Fitting a nanobody to a LysR-type helix-turn-helix protein

A surface that mixes charged and nonpolar groups poses a chemical problem: a binder must cover the nonpolar patches while compensating each polar group for the water it loses. The target here, an HTH LysR-type domain-containing protein from Alphaproteobacteria, presents such a surface, largely helical, with acidic and basic side chains close together. All structures and outcomes described here are predicted by computation, and none comes from an experiment.

Target sequence: MQIRHLSFFVTLAQEKHFGRAARACGVSQPTLSSAIQKLEKDLDAQLIERGQSFRGLTTDGIKVLAWGKRILDNYDLLRADLRVTCSDRKVRQRSGIQSGPLSQDHVKSPEL

Starting nanobody (VHH) sequence: EVQLVESGGGLVQPGGSLRLSCTTSTSLESIHLTGWYRQAPGKQRELVASITRNGNTLYADSMKGRFTISRDNARNTVFLEMNNLTTEDTAVYYCNALLGPYFLPESDYWGQGTQVTVSS

A model of the two together, with the target as the first chain:
Amino acid sequence: MQIRHLSFFVTLAQEKHFGRAARACGVSQPTLSSAIQKLEKDLDAQLIERGQSFRGLTTDGIKVLAWGKRILDNYDLLRADLRVTCSDRKVRQRSGIQSGPLSQDHVKSPEL
Amino acid sequence: EVQLVESGGGLVQPGGSLRLSCTTSTSLESIHLTGWYRQAPGKQRELVASITRNGNTLYADSMKGRFTISRDNARNTVFLEMNNLTTEDTAVYYCNALLGPYFLPESDYWGQGTQVTVSS
């Protein structure tokens, strides 16, 4: 099981729309759908109600959403903990990175 | 691009308290991780505290019990309450935001820093 696939599922559950979720994840809809199917296979559980569009979560999907948020939070905290050593000051400047082309803020509000 | 503005630093006596604020230019609910780091002269930058968009926190062991991180989504502001300060807490304190999930290109943003000086 890949943590990336869990992140895609949690994003889908939040966006409640395959297209918006794919954009938020920075992937195509087929890639998102394939990742969800692989996650379901790895967990031996159906997580979403099947249909041409997003139709909601199964009972197992609700459980995996709740656990998925906790797992992903802990993974983000691990990343924060590992970033304590920086002999290089390059990230102190705000001149660098443009946000991805379709952030959640961009989709809901064209702030970027 | 996300803009981060720190405030609340200053000079305080040992045993004193300060509250740092970091206001973000985008919704805190869209930012996966926000936190505070500090760097004393001649030392490496170190984690102070982090908070996820779901409210889960991590503290460096030396700050545990003295410092509290919190957030106000309505004001897009993350706070660091610092109590029982010692001269060892003297440093520049930086706000950090990690915008996206771990699998996207690294998109973290740093504030300019606010000086905290603990001196008798």

Numbering is sequential along each chain and follows no antibody scheme. In the starting binder, CDR2 residues Thr52, Asn54 and Asn56 hydrogen-bond to target Asp73, while Leu58 rests on target Leu77 and Asp81. Leu33 in CDR1 covers target Asp76 and Ala80. In CDR3, Tyr102 and Phe103 lie against the target's helices, and Glu106 and Asp108 pair with target Arg83. Each mutant carries replacements in the current lead, the best binder so far, which at first is this design.

The first mutant combines Thr26→Leu and Leu33→His in CDR1, and is predicted to destabilize the complex. Thr26 has no lasting target contact, whereas Leu33 covers target Asp76 and Ala80. A polar ring may suit that spot less well than leucine, but the mutant cannot be placed reliably on the target, so this is conjecture.

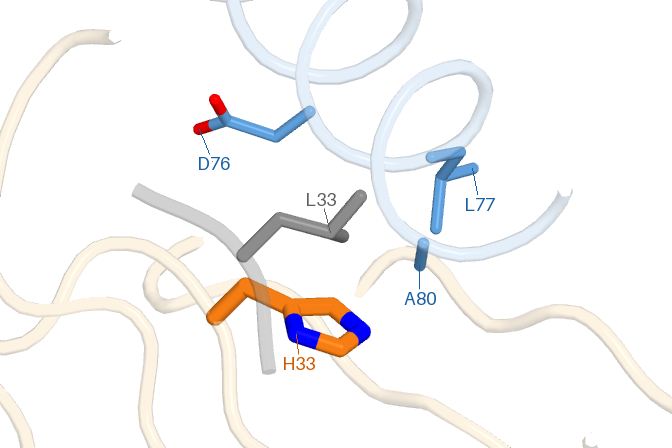
Leu33→His near target Asp76, Leu77 and Ala80, with the old side chain gray, the new one orange and target residues blue. Here and below, any dashes link polar atoms that lie close in one sampled model; only those that persist from model to model count as bonds in the text.

If Ser30→Ala, Asn54→Asp and Phe103→Tyr are tested together, they should come out behind the current lead. No dependable arrangement emerges. Asn54 hydrogen-bonds to target Asp73, and aspartate would bring a like charge without the amide's donor. That is a plausible cost, although Phe103, which lies on target Arg4, Ser7 and Phe8, also changes.

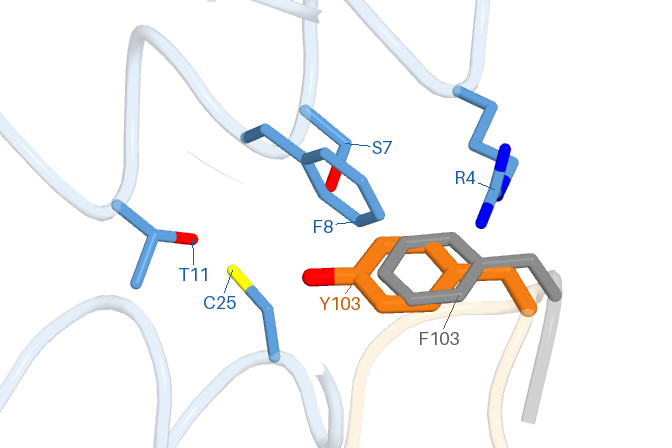
Phe103→Tyr beside target Arg4, Ser7, Phe8, Thr11 and Cys25.

The combination His32→Arg, Asn56→Tyr and Tyr102→His is expected to strengthen the complex greatly. His32 only grazes target Asp76, whereas the longer, positive arginine forms a salt bridge with it, despite the nearby target Arg79. Tyr56 gives up the hydrogen bond to target Asp73 but lies against that residue and Arg70. His102 exchanges target Ile3 and Arg79 for Leu72 and Asp76, hydrogen-bonding to the latter and keeping Tyr75.

The binder shifts, losing the bond from its framework Tyr37 to the target Ala80 backbone. Its Phe103 leaves target Phe8 and gains Ile3 and Tyr75, and its Leu104 reaches target Cys25. Better pairing of target Asp76 may explain the gain, but no replacement is isolated. All three are carried forward in the current lead.

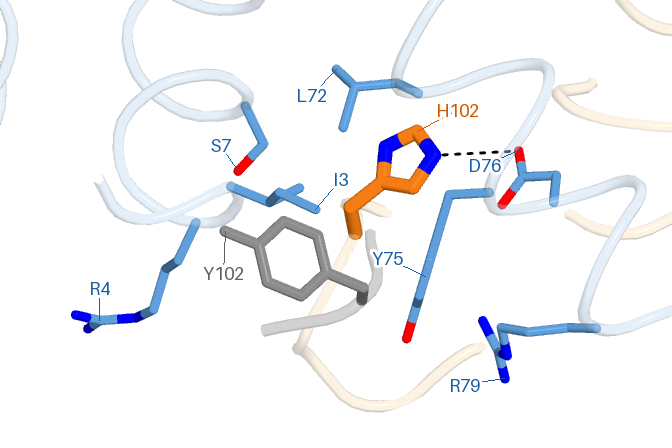
Tyr102→His among target Ile3, Leu72, Tyr75, Asp76 and Arg79.

The predicted outcome of Leu33→Phe with Phe103→Trp is a much less stable complex. Leu33 now sits on target Asp76, and Phe103 among target Ile3, Arg4, Ser7 and Tyr75. Both replacements add bulk, so crowding is a reasonable inference, though there is no trustworthy structure to confirm it.

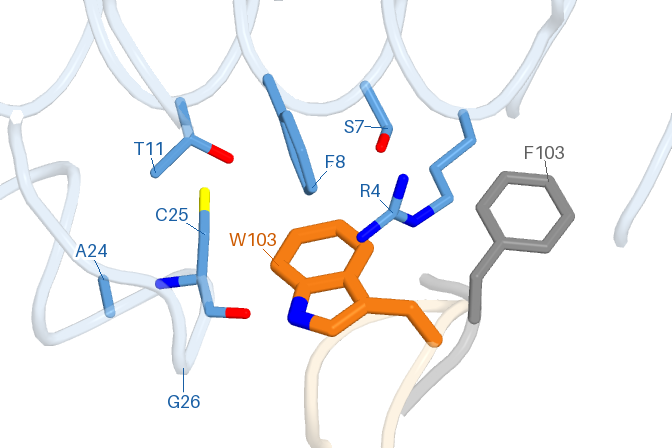
Phe103→Trp, overlaid on the earlier design's pose, near target Arg4, Ser7, Phe8 and Cys25.

A mutant with Phe103→Tyr and Ser107→Pro should fall behind the current lead. Tyr103 hydrogen-bonds to the target Cys25 backbone and meets Phe8, but leaves Ile3 and Tyr75. Binder His102 and Leu104 also lose packing on target Asp76 and Cys25, respectively. The new bond may not repay these losses, or proline, itself without a steady contact, may constrain the loop.

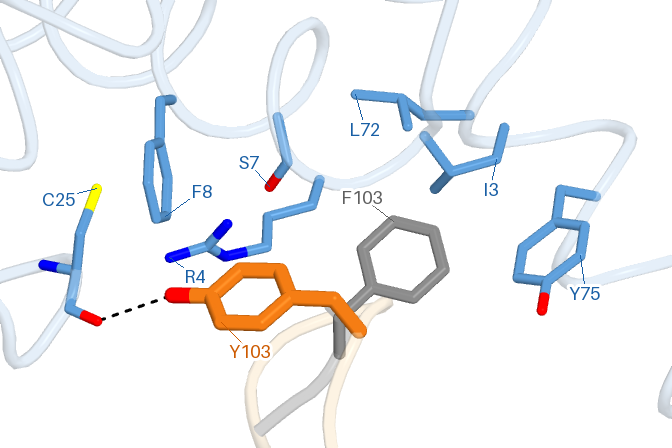
Phe103→Tyr with target Ile3, Phe8, Cys25 and Tyr75.

Asn54→Ser with Asn96→Phe is expected to weaken the complex. Serine still hydrogen-bonds to target Asp73, but the backbone bond and packing made by Asn54 disappear. Phe96 loses the asparagine's faint contact with target Arg83. A new hydrogen bond from binder Tyr56 to target Arg70 apparently does not compensate.

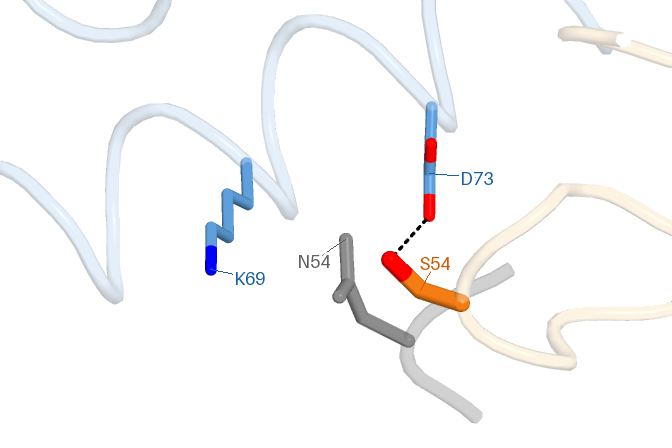
Asn54→Ser beside target Lys69 and Asp73.

His102→Tyr with Leu104→Asn leaves the predicted stability about unchanged, so the current lead stays. Tyrosine keeps the histidine's partners, including the hydrogen bond to target Asp76, and adds target Ser7, which binder Phe103 loses. Asn104 trades packing on target Cys25 for a bond to its backbone. Either polar ring seems workable at position 102, although opposing effects could be cancelling.

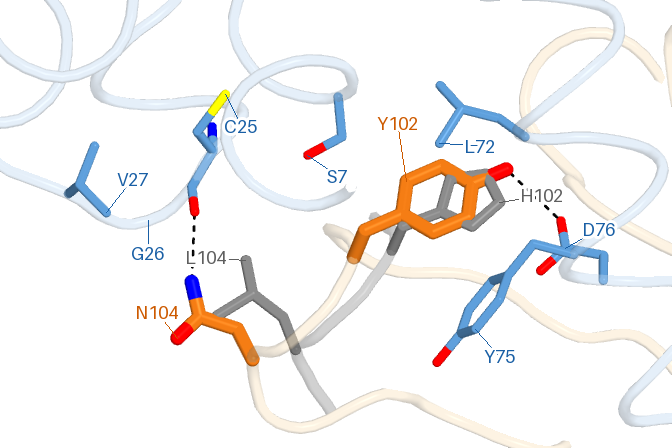
His102→Tyr and Leu104→Asn with target Ser7, Cys25, Leu72, Tyr75 and Asp76.

If tested, Leu104→Ile with Tyr109→Thr should trail the current lead. Isoleucine, which branches nearer the backbone, merely brushes target Cys25 and Gly26, where leucine rests against Cys25. Binder His102 also loses target Tyr75, although binder Leu33 gains target Leu77. Looser CDR3 packing may be responsible, but position 109, with no steady contact in either form, could act indirectly.

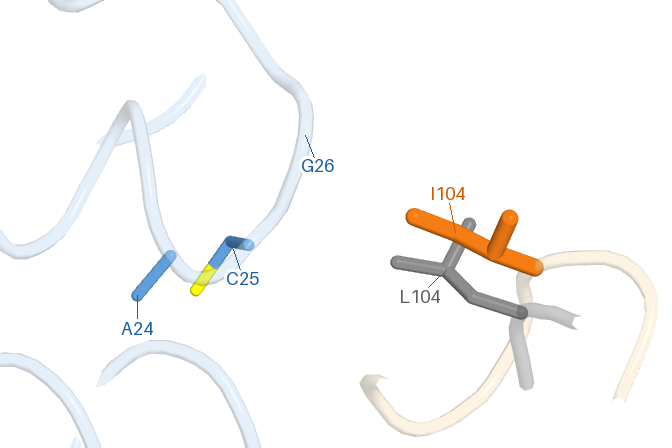
Leu104→Ile near target Ala24, Cys25 and Gly26.

Arg32→Ile with Leu33→Val is expected to weaken the complex severely. The salt bridge to target Asp76 vanishes and the binder docks differently, with Ile32 on target Tyr75, Asp76 and Arg79, and Val33 on target Arg79 and Ala80. Hydrocarbon contact appears a poor substitute for charge pairing on this stretch of helix.

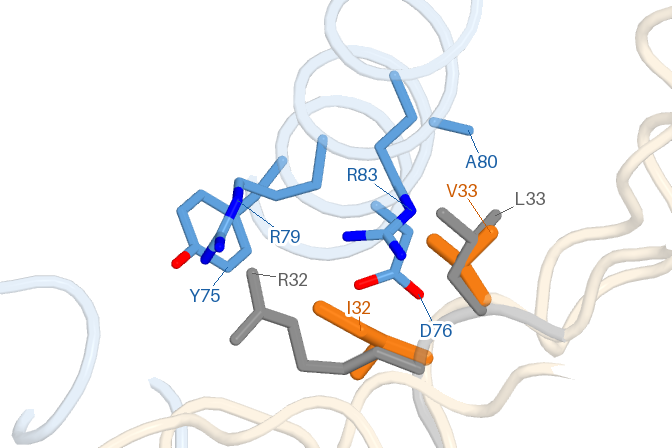
Arg32→Ile and Leu33→Val, with the old binder overlaid on the new pose, near target Tyr75, Asp76, Arg79 and Ala80.

The computed effect of Ser107→Asp with Asp108→Gly is to destabilize the complex. Glycine removes the salt bridge to target Arg83, and Asp107 scarcely reaches that residue. Binder Pro101 and His102 gain contacts, but His102 loses packing on target Asp76, and binder Phe103 leaves target Ile3 and Tyr75. Flexible glycine may let the loop settle less favorably.

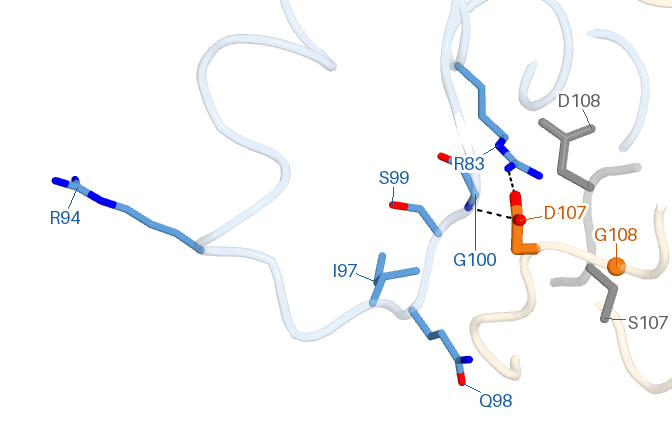
Ser107→Asp and Asp108→Gly with target Arg83, Arg94 and Ile97 through Gly100.

Arg32→Gln with Asn96→Asp should come out far behind the current lead. Neutral glutamine cannot reproduce the salt bridge to target Asp76, while position 96, previously just touching target Arg83, acquires a charge. The mutant's placement is too uncertain to interpret. Both mutants that remove Arg32 fare very poorly, which suggests its charge matters, though each carries another replacement.

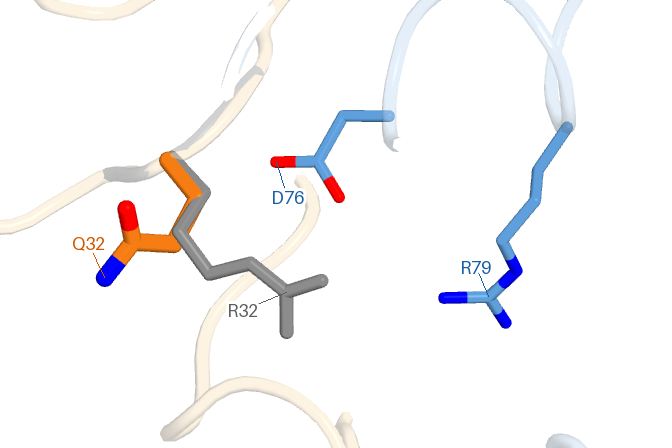
Arg32→Gln, overlaid on the earlier design's pose, beside target Asp76 and Arg79.

Pro101→Phe with Tyr109→Thr is expected to weaken the complex. Phenylalanine turns a glancing contact with target Ala24 into fuller packing, and position 109 again has no steady partner, so the contacts do not explain the result. Losing proline's rigidity or tyrosine's bulk might disturb the loop.

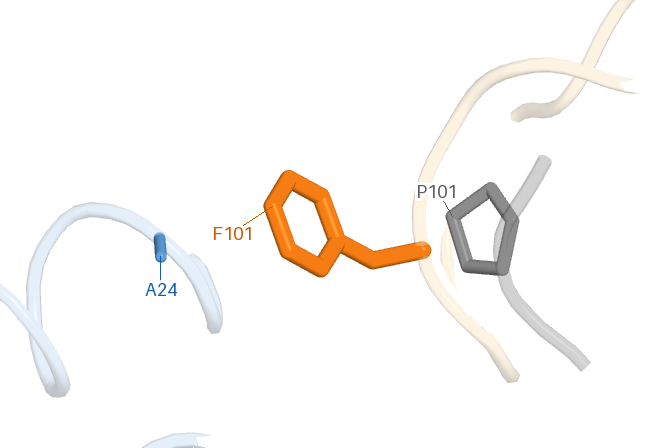
Pro101→Phe beside target Ala24.

The predicted outcome of Pro101→Arg with Asp108→Asn is a more stable complex. Arginine lies against target Ala24, as phenylalanine does, but also forms a salt bridge with target Glu15. Asn108 surrenders the bridge to target Arg83, which is therefore dispensable here. The new charge pair plausibly outweighs the old, and both replacements join the current lead.

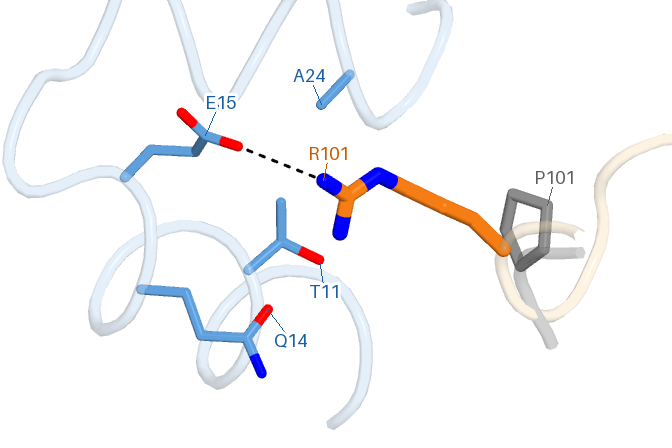
Pro101→Arg with target Thr11, Gln14, Glu15 and Ala24.

If Ser50→Thr, Leu58→Phe and Leu104→Tyr are tested together, they should finish far behind the current lead. Position 50 still only skims target Leu77 and Ala80. Phe58 keeps target Leu77 and Asp81 but loses Ala80, and binder Asn54 loses its backbone bond to target Asp73. Added bulk may displace CDR2, outweighing a new bond from binder Tyr104 to the target Cys25 backbone.

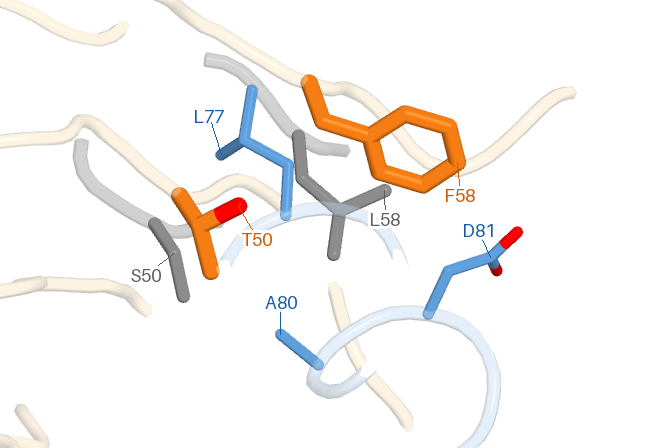
Leu58→Phe and Ser50→Thr near target Leu77, Ala80 and Asp81.

Arg53→Pro with Asn54→Gly is expected to strengthen the complex. Position 53 loses a marginal contact with target Gln14, and Gly54 retains only the backbone hydrogen bond to target Asp73. These contacts alone do not explain the gain. Proline restricts the backbone while glycine permits unusual angles, so together they may favor a turn that presents this bond well. Both enter the current lead.

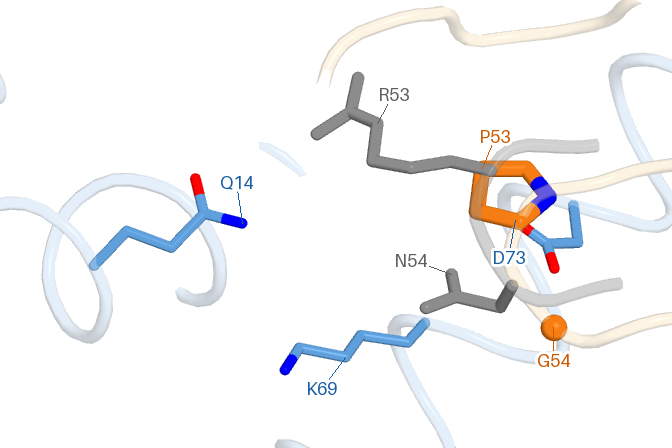
Asn54→Gly and Arg53→Pro with target Gln14, Lys69 and Asp73.

Thr57→Leu with Glu106→Trp is predicted to destabilize the complex greatly. Position 57 remains peripheral. Glu106, by now paired with target Arg79, gives way to a neutral ring lying on target Asp76 and Arg79. Binder Arg101 gains contacts at target Ala24 and Cys25 but loses its bridge to Glu15, and binder Leu104 leaves target Cys25. The lost charge pairs probably cost more than the new packing returns.

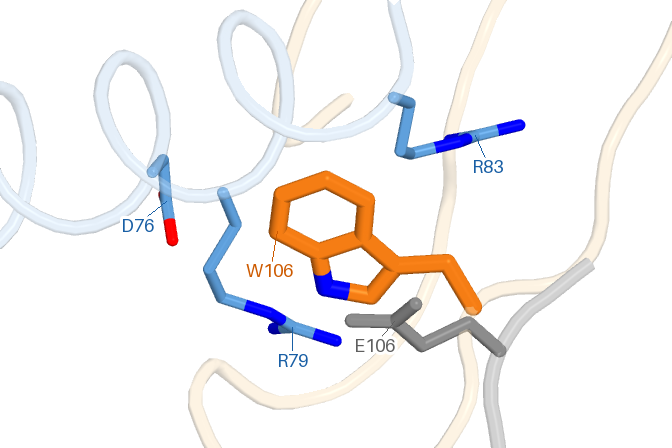
Glu106→Trp, with the old binder overlaid on the new pose, near target Asp76, Arg79 and Arg83.

The best design overall therefore carries His32→Arg, Arg53→Pro, Asn54→Gly, Asn56→Tyr, Pro101→Arg, Tyr102→His and Asp108→Asn. It is predicted to be far better than the start, with a confidently modelled interface.

Final sequence: EVQLVESGGGLVQPGGSLRLSCTTSTSLESIRLTGWYRQAPGKQRELVASITPGGYTLYADSMKGRFTISRDNARNTVFLEMNNLTTEDTAVYYCNALLGRHFLPESNYWGQGTQVTVSS

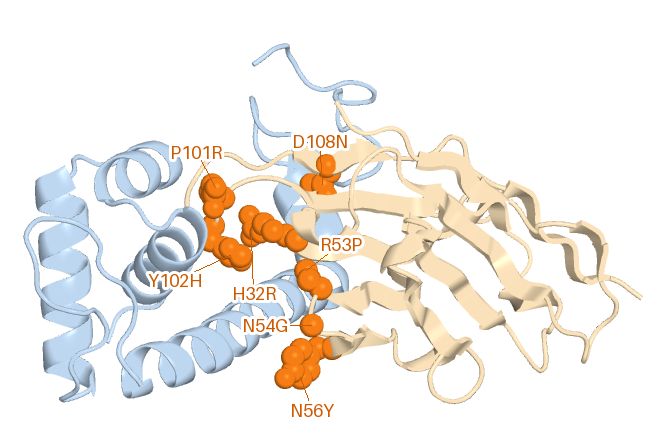
The whole final complex, with the target pale blue, the binder pale orange and side chains that differ from the start as orange spheres.

The predictions favor a binder that answers this target's charges individually: arginine at 32 for target Asp76, arginine at 101 for target Glu15, and glutamate at 106 for target Arg79. Target Asp73 takes hydrogen bonds from binder Thr52 and the backbone at 54, favored as glycine after proline. Polar rings suit position 56, against target Arg70, and position 102, against target Leu72, Tyr75 and Asp76. Nonpolar packing comes from binder Leu58 on target Leu77 and Ala80, Phe103 on target Ile3 and Tyr75, and Leu104 on target Cys25.

Because replacements come in groups, these individual preferences remain inferences. With that caution, the predictions disfavor removing the charge at binder position 32 or 106, placing an acid opposite target Asp73, and enlarging binder residues 33, 58 or 103.